The target is a DsrE family protein from Archaea.

Target sequence: MPGALYLLLSGPADAGRALELLRLAESQAGSGDHGVAVLLQGDAVAWLAGGDSDEATGAPLAEAQSTLQVISELGGAVFACSHSLAERGIVPALKVREALAPQRVSQAIARGWQVISG

Starting binder, a 72-residue minibinder: SKAALRRKMKQKRKIIKKVSKFIKRLAAKKKAGKASEKERKELSDSKRIRRIASTTYARNSTAYAILEALGL

Structure prediction before any mutation:
């Protein structure tokens, strides 16, 4: 059965939008009705930043990371765009699979998955 | 379908069982005052996972029982 790929583009500067998409992905992962993948691309890879994250984004950062961890434990896949990580010098603080975002999106489309961006 | 519901329930039961063992161990460690900040966060996340999986299991179990009662 085709699943859904949640393409997260919103970073900490638009935390409300990003968290809404992540909550939707978590709800779908919890249902078990279809496959769930989250792909962080562009500014959204900042949600994977580690170390001292108690700056202006502290609380939203903690919530995003908890939600991603919950999605993963519920059977969802979490990917991060390798190019976006490299451009921003981010070493992921969460276990994620690195991918080329265009390739991952194309694979989802080829499999008949829905792509939902935010 | 009843078969799809049974598969989902089995998957959720496995998750609930795994995280319940983990929660028991970490909760005891926290009560003893020995849980790190990281372990306290892991405990909170695990309880969130258990809550979500248990809610889904209960909904699927109800749907399964309805299908059984209807002879479907």
């Amino acid at each position: 059965m085709p699943g859904a790929l949640y393409l997260l583009l919103s970073g900490p500067a638009d935390a409300g939008r990003a968290l809404e998409l992540l909550r939707l992905a978590e709800s779908q992962a919890g249902s078990g009705d279809h496959g769930v993948a989250v792909l962080l691309q562009g500014d959204a890879v900042a949600w994977l930043a580690g170390g001292d994250s108690d700056e202006a984004t502290g609380a939203p950062l903690a919530e995003a990371q908890s939600t991603l961890q919950v999605i993963s434990e519920l059977g969802g896949a979490v990917f991060a765009c390798s190019h976006s990580l490299a451009e921003r010098g981010i070493v992921p603080a969460l276990k994620v699979r690195e991918a080329l975002a265009p390739q991952r999106v194309s694979q989802a489309i080829a499999r008949g998955w829905q792509v939902i961006s935010g | 379908s009843k078969a799809a519901l049974r598969r989902k329930m089995k998957q959720k039961r496995k998750i609930i069982k795994k995280v319940s063992k983990f929660i028991k161990r970490l909760a005891a460690k926290k009560k003893a005052g020995k849980a790190s900040e990281k372990e306290r966060k892991e405990l909170s996340d695990s309880k969130r996972i258990r809550r979500i999986a248990s809610t889904t299991y209960a909904r699927n179990s109800t749907a399964y029982a309805i299908l059984e009662a209807l002879g479907l």

All structures and changes in binding described here are computed predictions, not laboratory measurements.

## Design 1: Position 49

The first edit changes the binder's isoleucine 49 to threonine. In the starting design, the initial incumbent, this helix 2 residue rests against the target's Val70 and Glu73. The variant is predicted to bind far worse and cannot be placed reliably on the target. In these surroundings, the smaller, more polar threonine probably gives up packing that nothing else replaces.

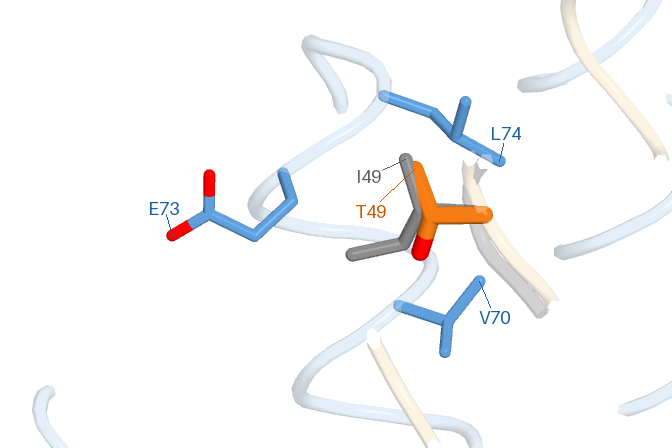
Isoleucine 49 (gray) to threonine (orange), overlaid on the incumbent's pose, with target Val70, Glu73 and Leu74 in blue. The close-ups each come from a single predicted structure, whose polar contacts are dashed; some don't hold up in repeat predictions, and the text doesn't count them.

## Design 2: Positions 18 and 48

This design changes lysine 18 to glutamate and arginine 48 to alanine. Lys18, in helix 1, forms a salt bridge with target Glu73. Arg48, in helix 2, pairs with target Glu26 and Glu63, hydrogen-bonds to Thr67 and lies against Val70. The result is a far poorer predicted binder, with no dependable bound arrangement. Both edits remove positive charge facing acidic target residues, so either could be responsible.

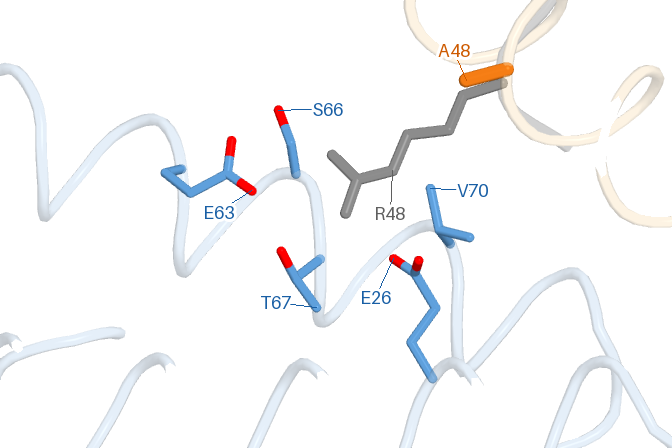
Arginine 48 to alanine, overlaid on the incumbent's pose, with target Glu26, Glu63, Thr67 and Val70.

## Design 3: Positions 18 and 52

The edits are lysine 18 to asparagine and isoleucine 52 to valine. Lys18 pairs with target Glu73, while Ile52, in helix 2, touches target Glu26 and Leu74. Predicted binding is again far worse, and the modelled complex is uncertain. Asparagine cannot form a salt bridge and valine has less reach than isoleucine, but the two effects cannot be separated.

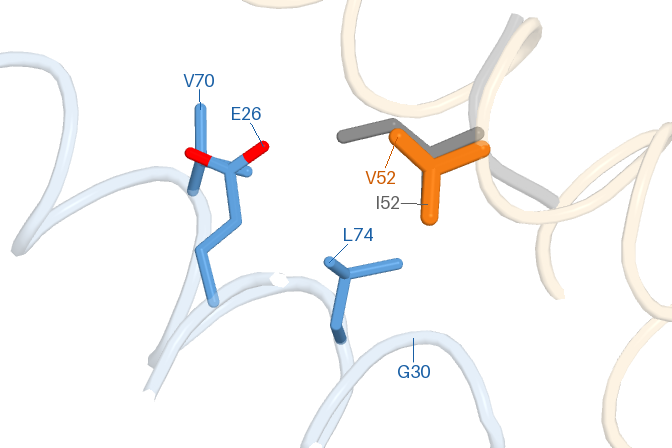
Isoleucine 52 to valine, with target Glu26, Gly30, Val70 and Leu74.

## Design 4: Positions 8 and 12

Helix 1 receives two edits, lysine 8 to isoleucine and lysine 12 to leucine. Lys8 forms a salt bridge with target Asp33, and Lys12 donates a hydrogen bond to the backbone of target Gly30. This design is predicted to bind far worse, and its contacts cannot be read with confidence. Neither hydrocarbon side chain can make the old polar interactions, though this comparison alone does not say which loss matters.

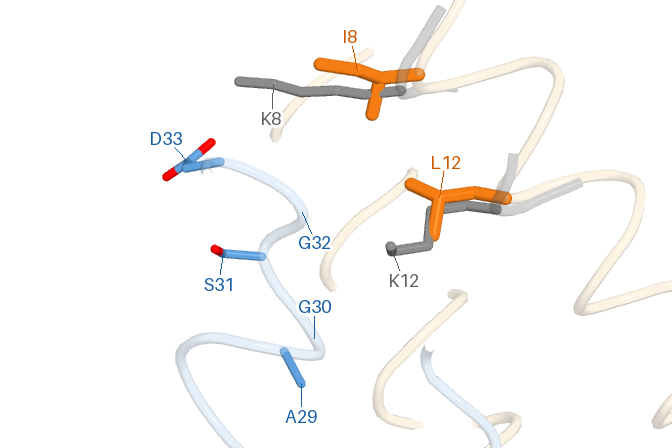
Lysine 8 to isoleucine and lysine 12 to leucine, overlaid on the incumbent's pose, with target Ala29 through Asp33.

## Design 5: Position 12

A single edit, lysine 12 to histidine, replaces a hydrogen-bond donor to the backbone of target Gly30. Predicted binding is about the same, and the starting design remains the incumbent. His12 makes the same hydrogen bond, which suggests that a donor matters more here than lysine's length or full charge.

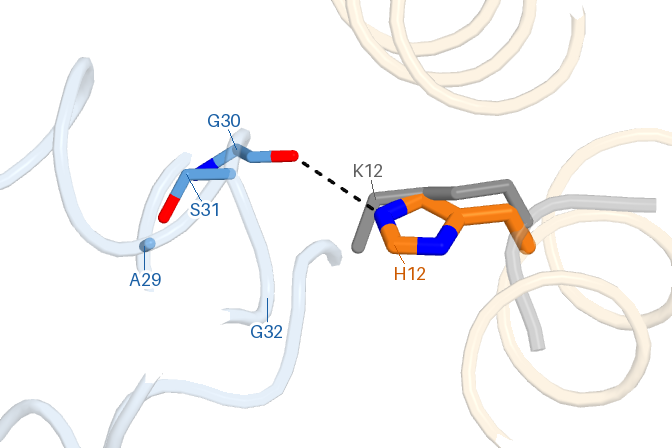
Lysine 12 to histidine, with target Ala29, Gly30, Ser31 and Gly32.

## Design 6: Position 8

The edit of lysine 8 to isoleucine now appears alone, replacing the salt-bridge partner of target Asp33. The design is a far better predicted binder and becomes the incumbent. Ile8 lies against Gly32 in a target loop, and binder Lys12 gains a hydrogen bond to the backbone of target Ala29. Glycine leaves the main chain exposed, and a compact, uncharged side chain may settle against it more easily than a long, charged one. Design 4 differs from this one only by Leu12, so its poor result points to that leucine.

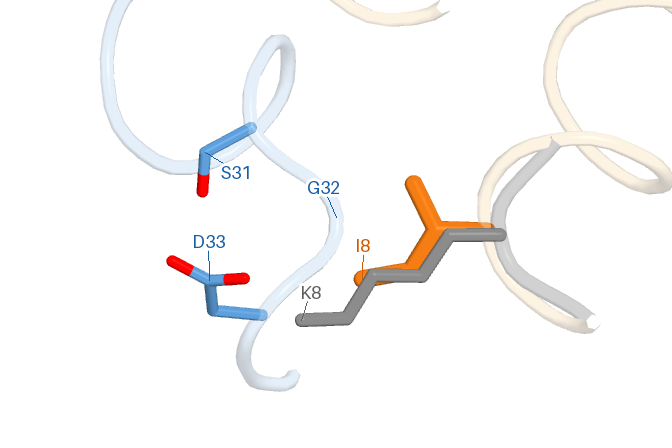
Lysine 8 to isoleucine, with target Ser31, Gly32 and Asp33.

## Design 7: Position 49

With Ile8 carried forward, the next edit is isoleucine 49 to alanine, at the residue touching target Val70 and Glu73. The variant is predicted to bind far worse, and no trustworthy complex emerges. As with threonine, the likely cause is that this incumbent relies on the packing of the larger side chain.

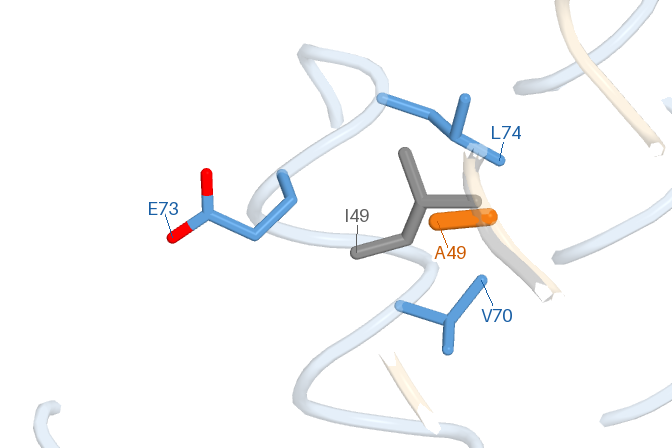
Isoleucine 49 to alanine, overlaid on the incumbent's pose, with target Val70, Glu73 and Leu74.

## Design 8: Position 42

This design changes glutamate 42 to arginine, at a helix 2 position with no consistent target contact. It is predicted to bind better, so Arg42 joins Ile8 in the incumbent. The arginine makes no lasting contact either, leaving the gain unexplained by direct interactions. One possibility is that the charge reversal suits a target surface bearing several glutamates.

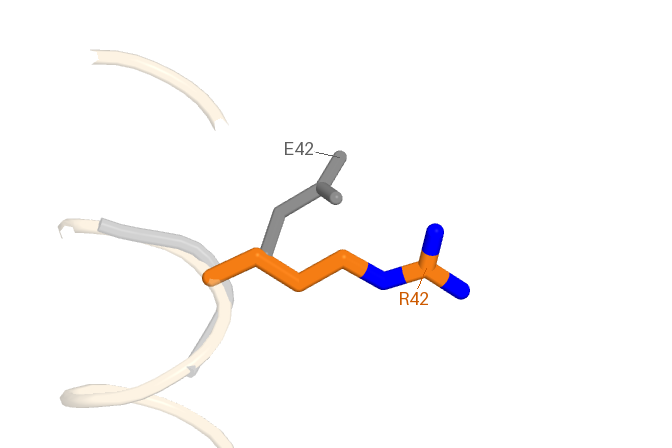
Glutamate 42 to arginine, with no target residue near enough to be drawn.

## Design 9: Position 45

Here the edit is aspartate 45 to phenylalanine. Asp45, in helix 2, sits against target Ser66 and hydrogen-bonds to it. The outcome is a far poorer predicted binder. Phe45 instead touches target Gln69, Val70 and Glu73. Meanwhile, binder Arg48 loses its bonds to target Glu63 and Thr67, and binder Ile52 loses contact with target Glu26. The ring sacrifices a hydrogen bond, and its bulk probably disturbs the seating of the helix.

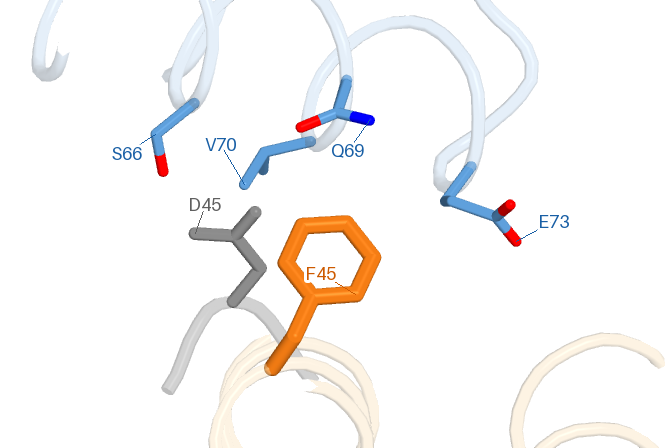
Aspartate 45 to phenylalanine, with target Ser66, Gln69, Val70 and Glu73.

## Design 10: Position 53

Changing alanine 53 to lysine alters a helix 2 residue that only grazes target Leu74. The design is predicted to bind far worse and has no well-defined placement. A long, charged side chain may crowd the interface beside this hydrophobic leucine, where alanine's methyl group fits easily.

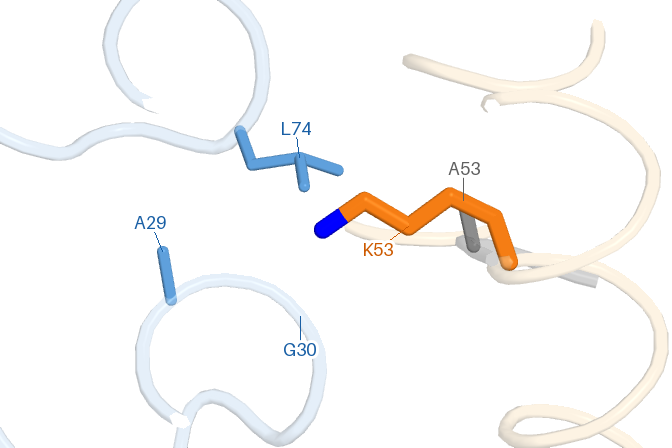
Alanine 53 to lysine, overlaid on the incumbent's pose, with target Ala29, Gly30 and Leu74.

## Design 11: Positions 48 and 56

This design combines arginine 48 to histidine with threonine 56 to serine. Arg48 reaches target Glu26, Glu63, Thr67 and Val70. Thr56, farther along helix 2, hydrogen-bonds to the backbone of target Gly30 and touches Ser31. Together the edits give a far poorer predicted binder whose position on the target is unclear. Histidine is shorter than arginine and mostly neutral, while serine lacks threonine's methyl group. Either difference could contribute.

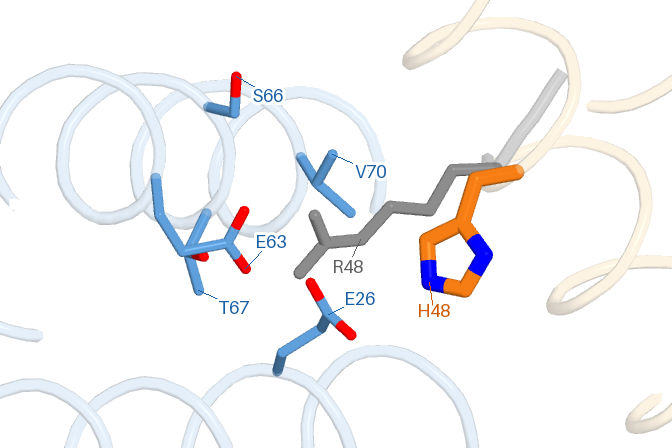
Arginine 48 to histidine, overlaid on the incumbent's pose, with target Glu26, Glu63, Thr67 and Val70.

## Design 12: Positions 48 and 49

Adjacent residues change, arginine 48 to asparagine and isoleucine 49 to leucine. Both touch target Val70. Arg48 also bonds to target Glu26, Glu63 and Thr67, and Ile49 meets target Glu73. The variant is predicted to bind far worse, without a reliable bound structure. Leucine's different branching may matter, but the lost arginine is a plausible cause. Every replacement of Arg48 so far has fared poorly, although always alongside another edit.

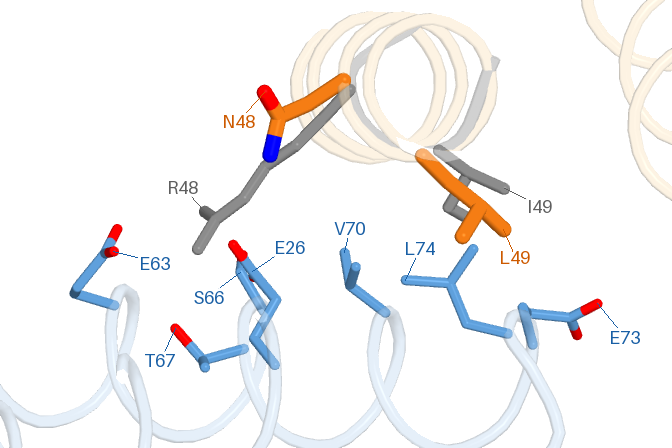
Arginine 48 to asparagine and isoleucine 49 to leucine, overlaid on the incumbent's pose, with target Glu26, Glu63, Val70 and Glu73.

## Design 13: Position 8

The edit is isoleucine 8 to arginine, at the residue resting on target Gly32. Predicted binding is far worse. Arg8 touches target Gly32 and Asp33 and forms a salt bridge with the latter, but binder Lys12 loses its hydrogen bond to target Ala29. This resembles the arrangement with Lys8, suggesting that pairing with Asp33 does not repay the cost of fitting a long, positive side chain here.

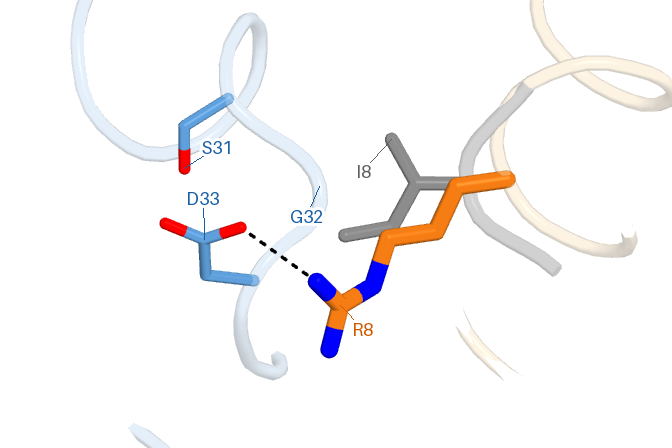
Isoleucine 8 to arginine, with target Ser31, Gly32 and Asp33.

## Design 14: Position 15

This design changes isoleucine 15 to arginine. Ile15 extends from helix 1 to meet target Leu74. The variant is a far poorer predicted binder. Arg15 forms a salt bridge with target Glu73 and a hydrogen bond to its backbone, but no longer covers Leu74. Polar bonds must compete with water, and here they probably cannot make up for the lost hydrophobic contact.

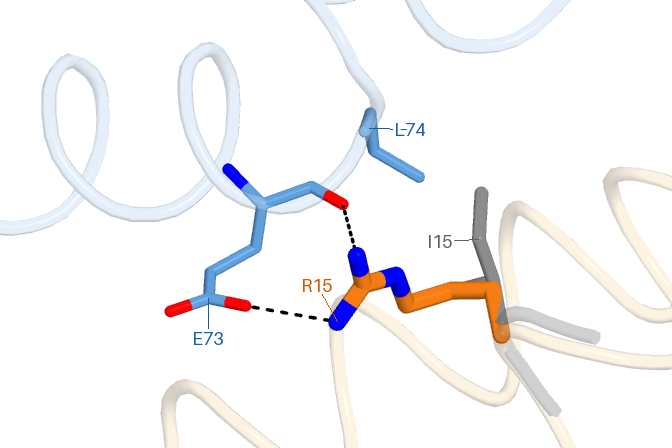
Isoleucine 15 to arginine, with target Glu73 and Leu74.

## Design 15: Positions 7 and 8

The edits, both in helix 1, are arginine 7 to valine and isoleucine 8 to asparagine. Arg7 only brushes target Gly32, while Ile8 lies against it. Predicted binding is essentially unchanged, and the incumbent stays. Val7 has no regular target contact, Asn8 hydrogen-bonds to the backbone of target Ser31, and binder Lys12 loses its bond to target Ala29. The new bond may offset the losses. At least beside Val7, position 8 seems to accept a compact, neutral residue that is polar.

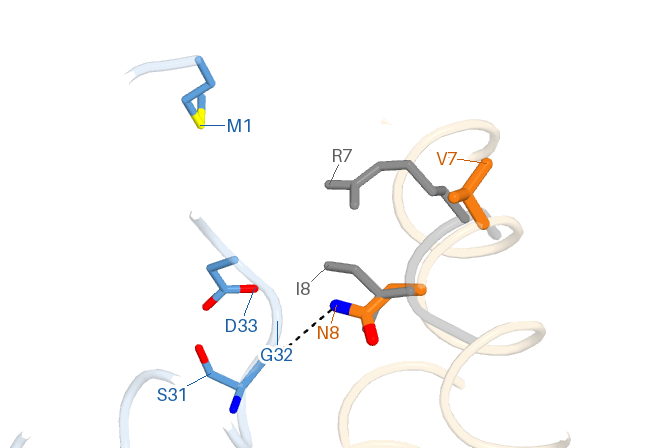
Arginine 7 to valine and isoleucine 8 to asparagine, with target Met1, Ser31, Gly32 and Asp33.

## Design 16: Positions 22 and 49

This design pairs phenylalanine 22 to threonine with isoleucine 49 to alanine. Phe22, in helix 1, has no persistent target contact, whereas Ile49 touches target Val70 and Glu73. The pair is predicted to bind better, and both edits pass into the incumbent.

Thr22 also makes no consistent contact, and Ala49 now meets target Leu74. Binder Arg42 gains a salt bridge with target Glu73, binder Asp45 reaches target Gln69, and binder Arg7 hydrogen-bonds to the backbone of target Gly32. Binder Arg48 gives up its bonds to target Glu63 and Thr67.

Ala49 fares very differently in Design 7, which has neither Thr22 nor Arg42. The small residue may let helix 2 settle in a new way, which pays off when Arg42 is available to hold the target's Glu73. Thr22 could also assist from within the binder, and no design separates these contributions.

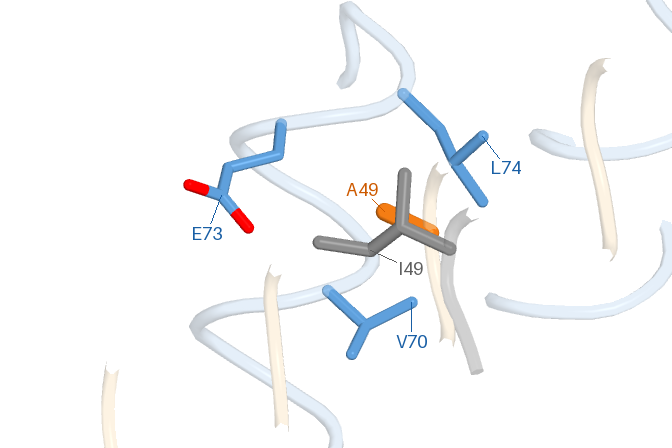
Isoleucine 49 to alanine, with target Val70, Glu73 and Leu74.

## Design 17: Positions 49 and 56

The edits are alanine 49 to valine and threonine 56 to glutamine. Ala49 touches target Leu74, while Thr56 bonds to the backbone of target Gly30 and rests on Ser31. This design is a poorer predicted binder. Val49 contacts target Val70, Glu73 and Leu74, and Gln56 still touches target Ser31 but lacks the hydrogen bond. Binder Arg48 regains target Glu63 and Thr67, while the contacts just acquired by binder Arg7, Arg42 and Asp45 disappear. Valine may push the helix back toward its earlier seating, though the missing bond at position 56 could matter as much.

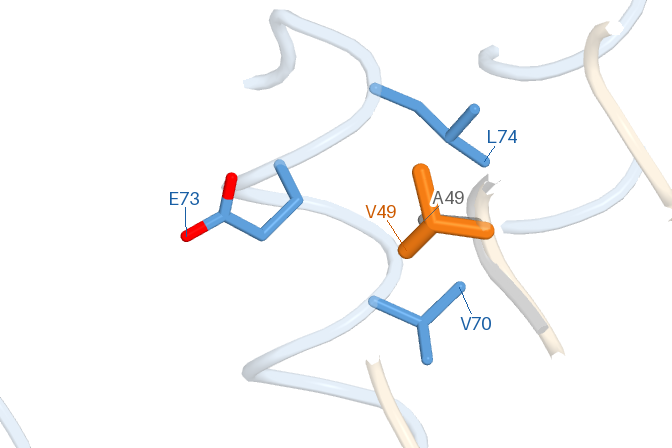
Alanine 49 to valine, with target Val70, Glu73 and Leu74.

## Design 18: Positions 15 and 38

This design changes isoleucine 15 to tyrosine and lysine 38 to methionine. Ile15 covers target Leu74, and Lys38, in helix 2, makes only glancing contact with target Ala93. The variant is predicted to bind far worse. Tyr15 exchanges its packing for a hydrogen bond to target Glu73, and Met38 has no stable contact. Binder Arg7, Lys12 and Arg42 lose their bonds to target Gly32, Ala29 and Glu73, respectively, although binder Arg48 recovers target Glu63. The parallel with Design 14 makes position 15 the likelier cause, without excluding Met38.

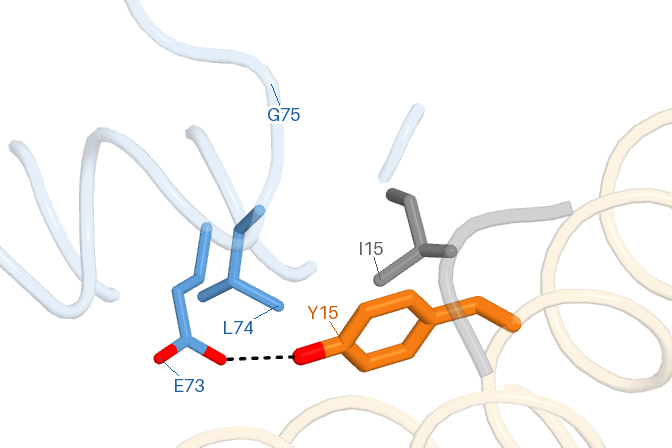
Isoleucine 15 to tyrosine, with target Glu73, Leu74 and Gly75.

## What the target asks of a binder

Design 16 is the best overall and is predicted to bind far better than the start. It carries lysine 8 to isoleucine, phenylalanine 22 to threonine, glutamate 42 to arginine and isoleucine 49 to alanine.

Final sequence: SKAALRRIMKQKRKIIKKVSKTIKRLAAKKKAGKASEKERKRLSDSKRARRIASTTYARNSTAYAILEALGL

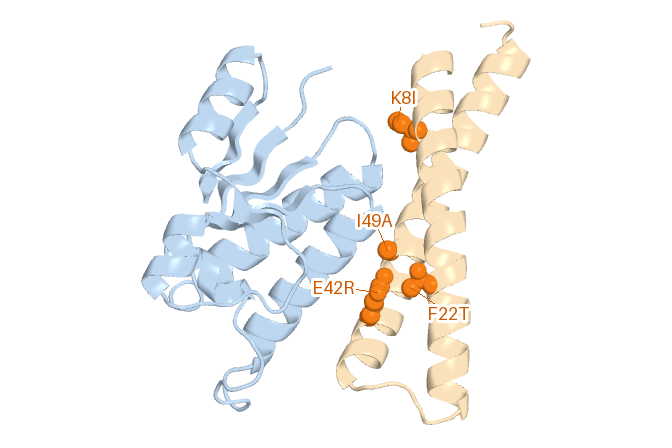
The whole final complex, with the target pale blue, the binder pale orange and the side chains that differ from the start as orange spheres.

Along the target's Ala29 to Asp33, the predictions favor hydrogen bonds to the backbone, supplied by binder Arg7, Lys12 and Thr56. Histidine also serves at position 12 in the starting design, and Arg7 appears replaceable alongside Asn8. Position 8 does best with a compact, uncharged side chain such as isoleucine.

Around the target's Val70 and Leu74, the predictions favor aliphatic packing, with isoleucine at binder positions 15 and 52 and alanine at 53. At the polar rim, they favor binder Arg48 facing target Glu26, Arg42 facing target Glu73, and Asp45 bonded to target Ser66. The evidence for positions 48, 52 and 56 comes only from paired edits. Position 49 depends on context: isoleucine is preferred in the earlier designs, and alanine in the company of Thr22 and Arg42.

The predictions disfavor lysine or arginine at binder position 8, leucine at 12, large polar residues at 15, phenylalanine at 45 and lysine at 53. They also argue against adding a salt bridge at the expense of hydrophobic cover on the target's Leu74 or a close fit to its loop backbone.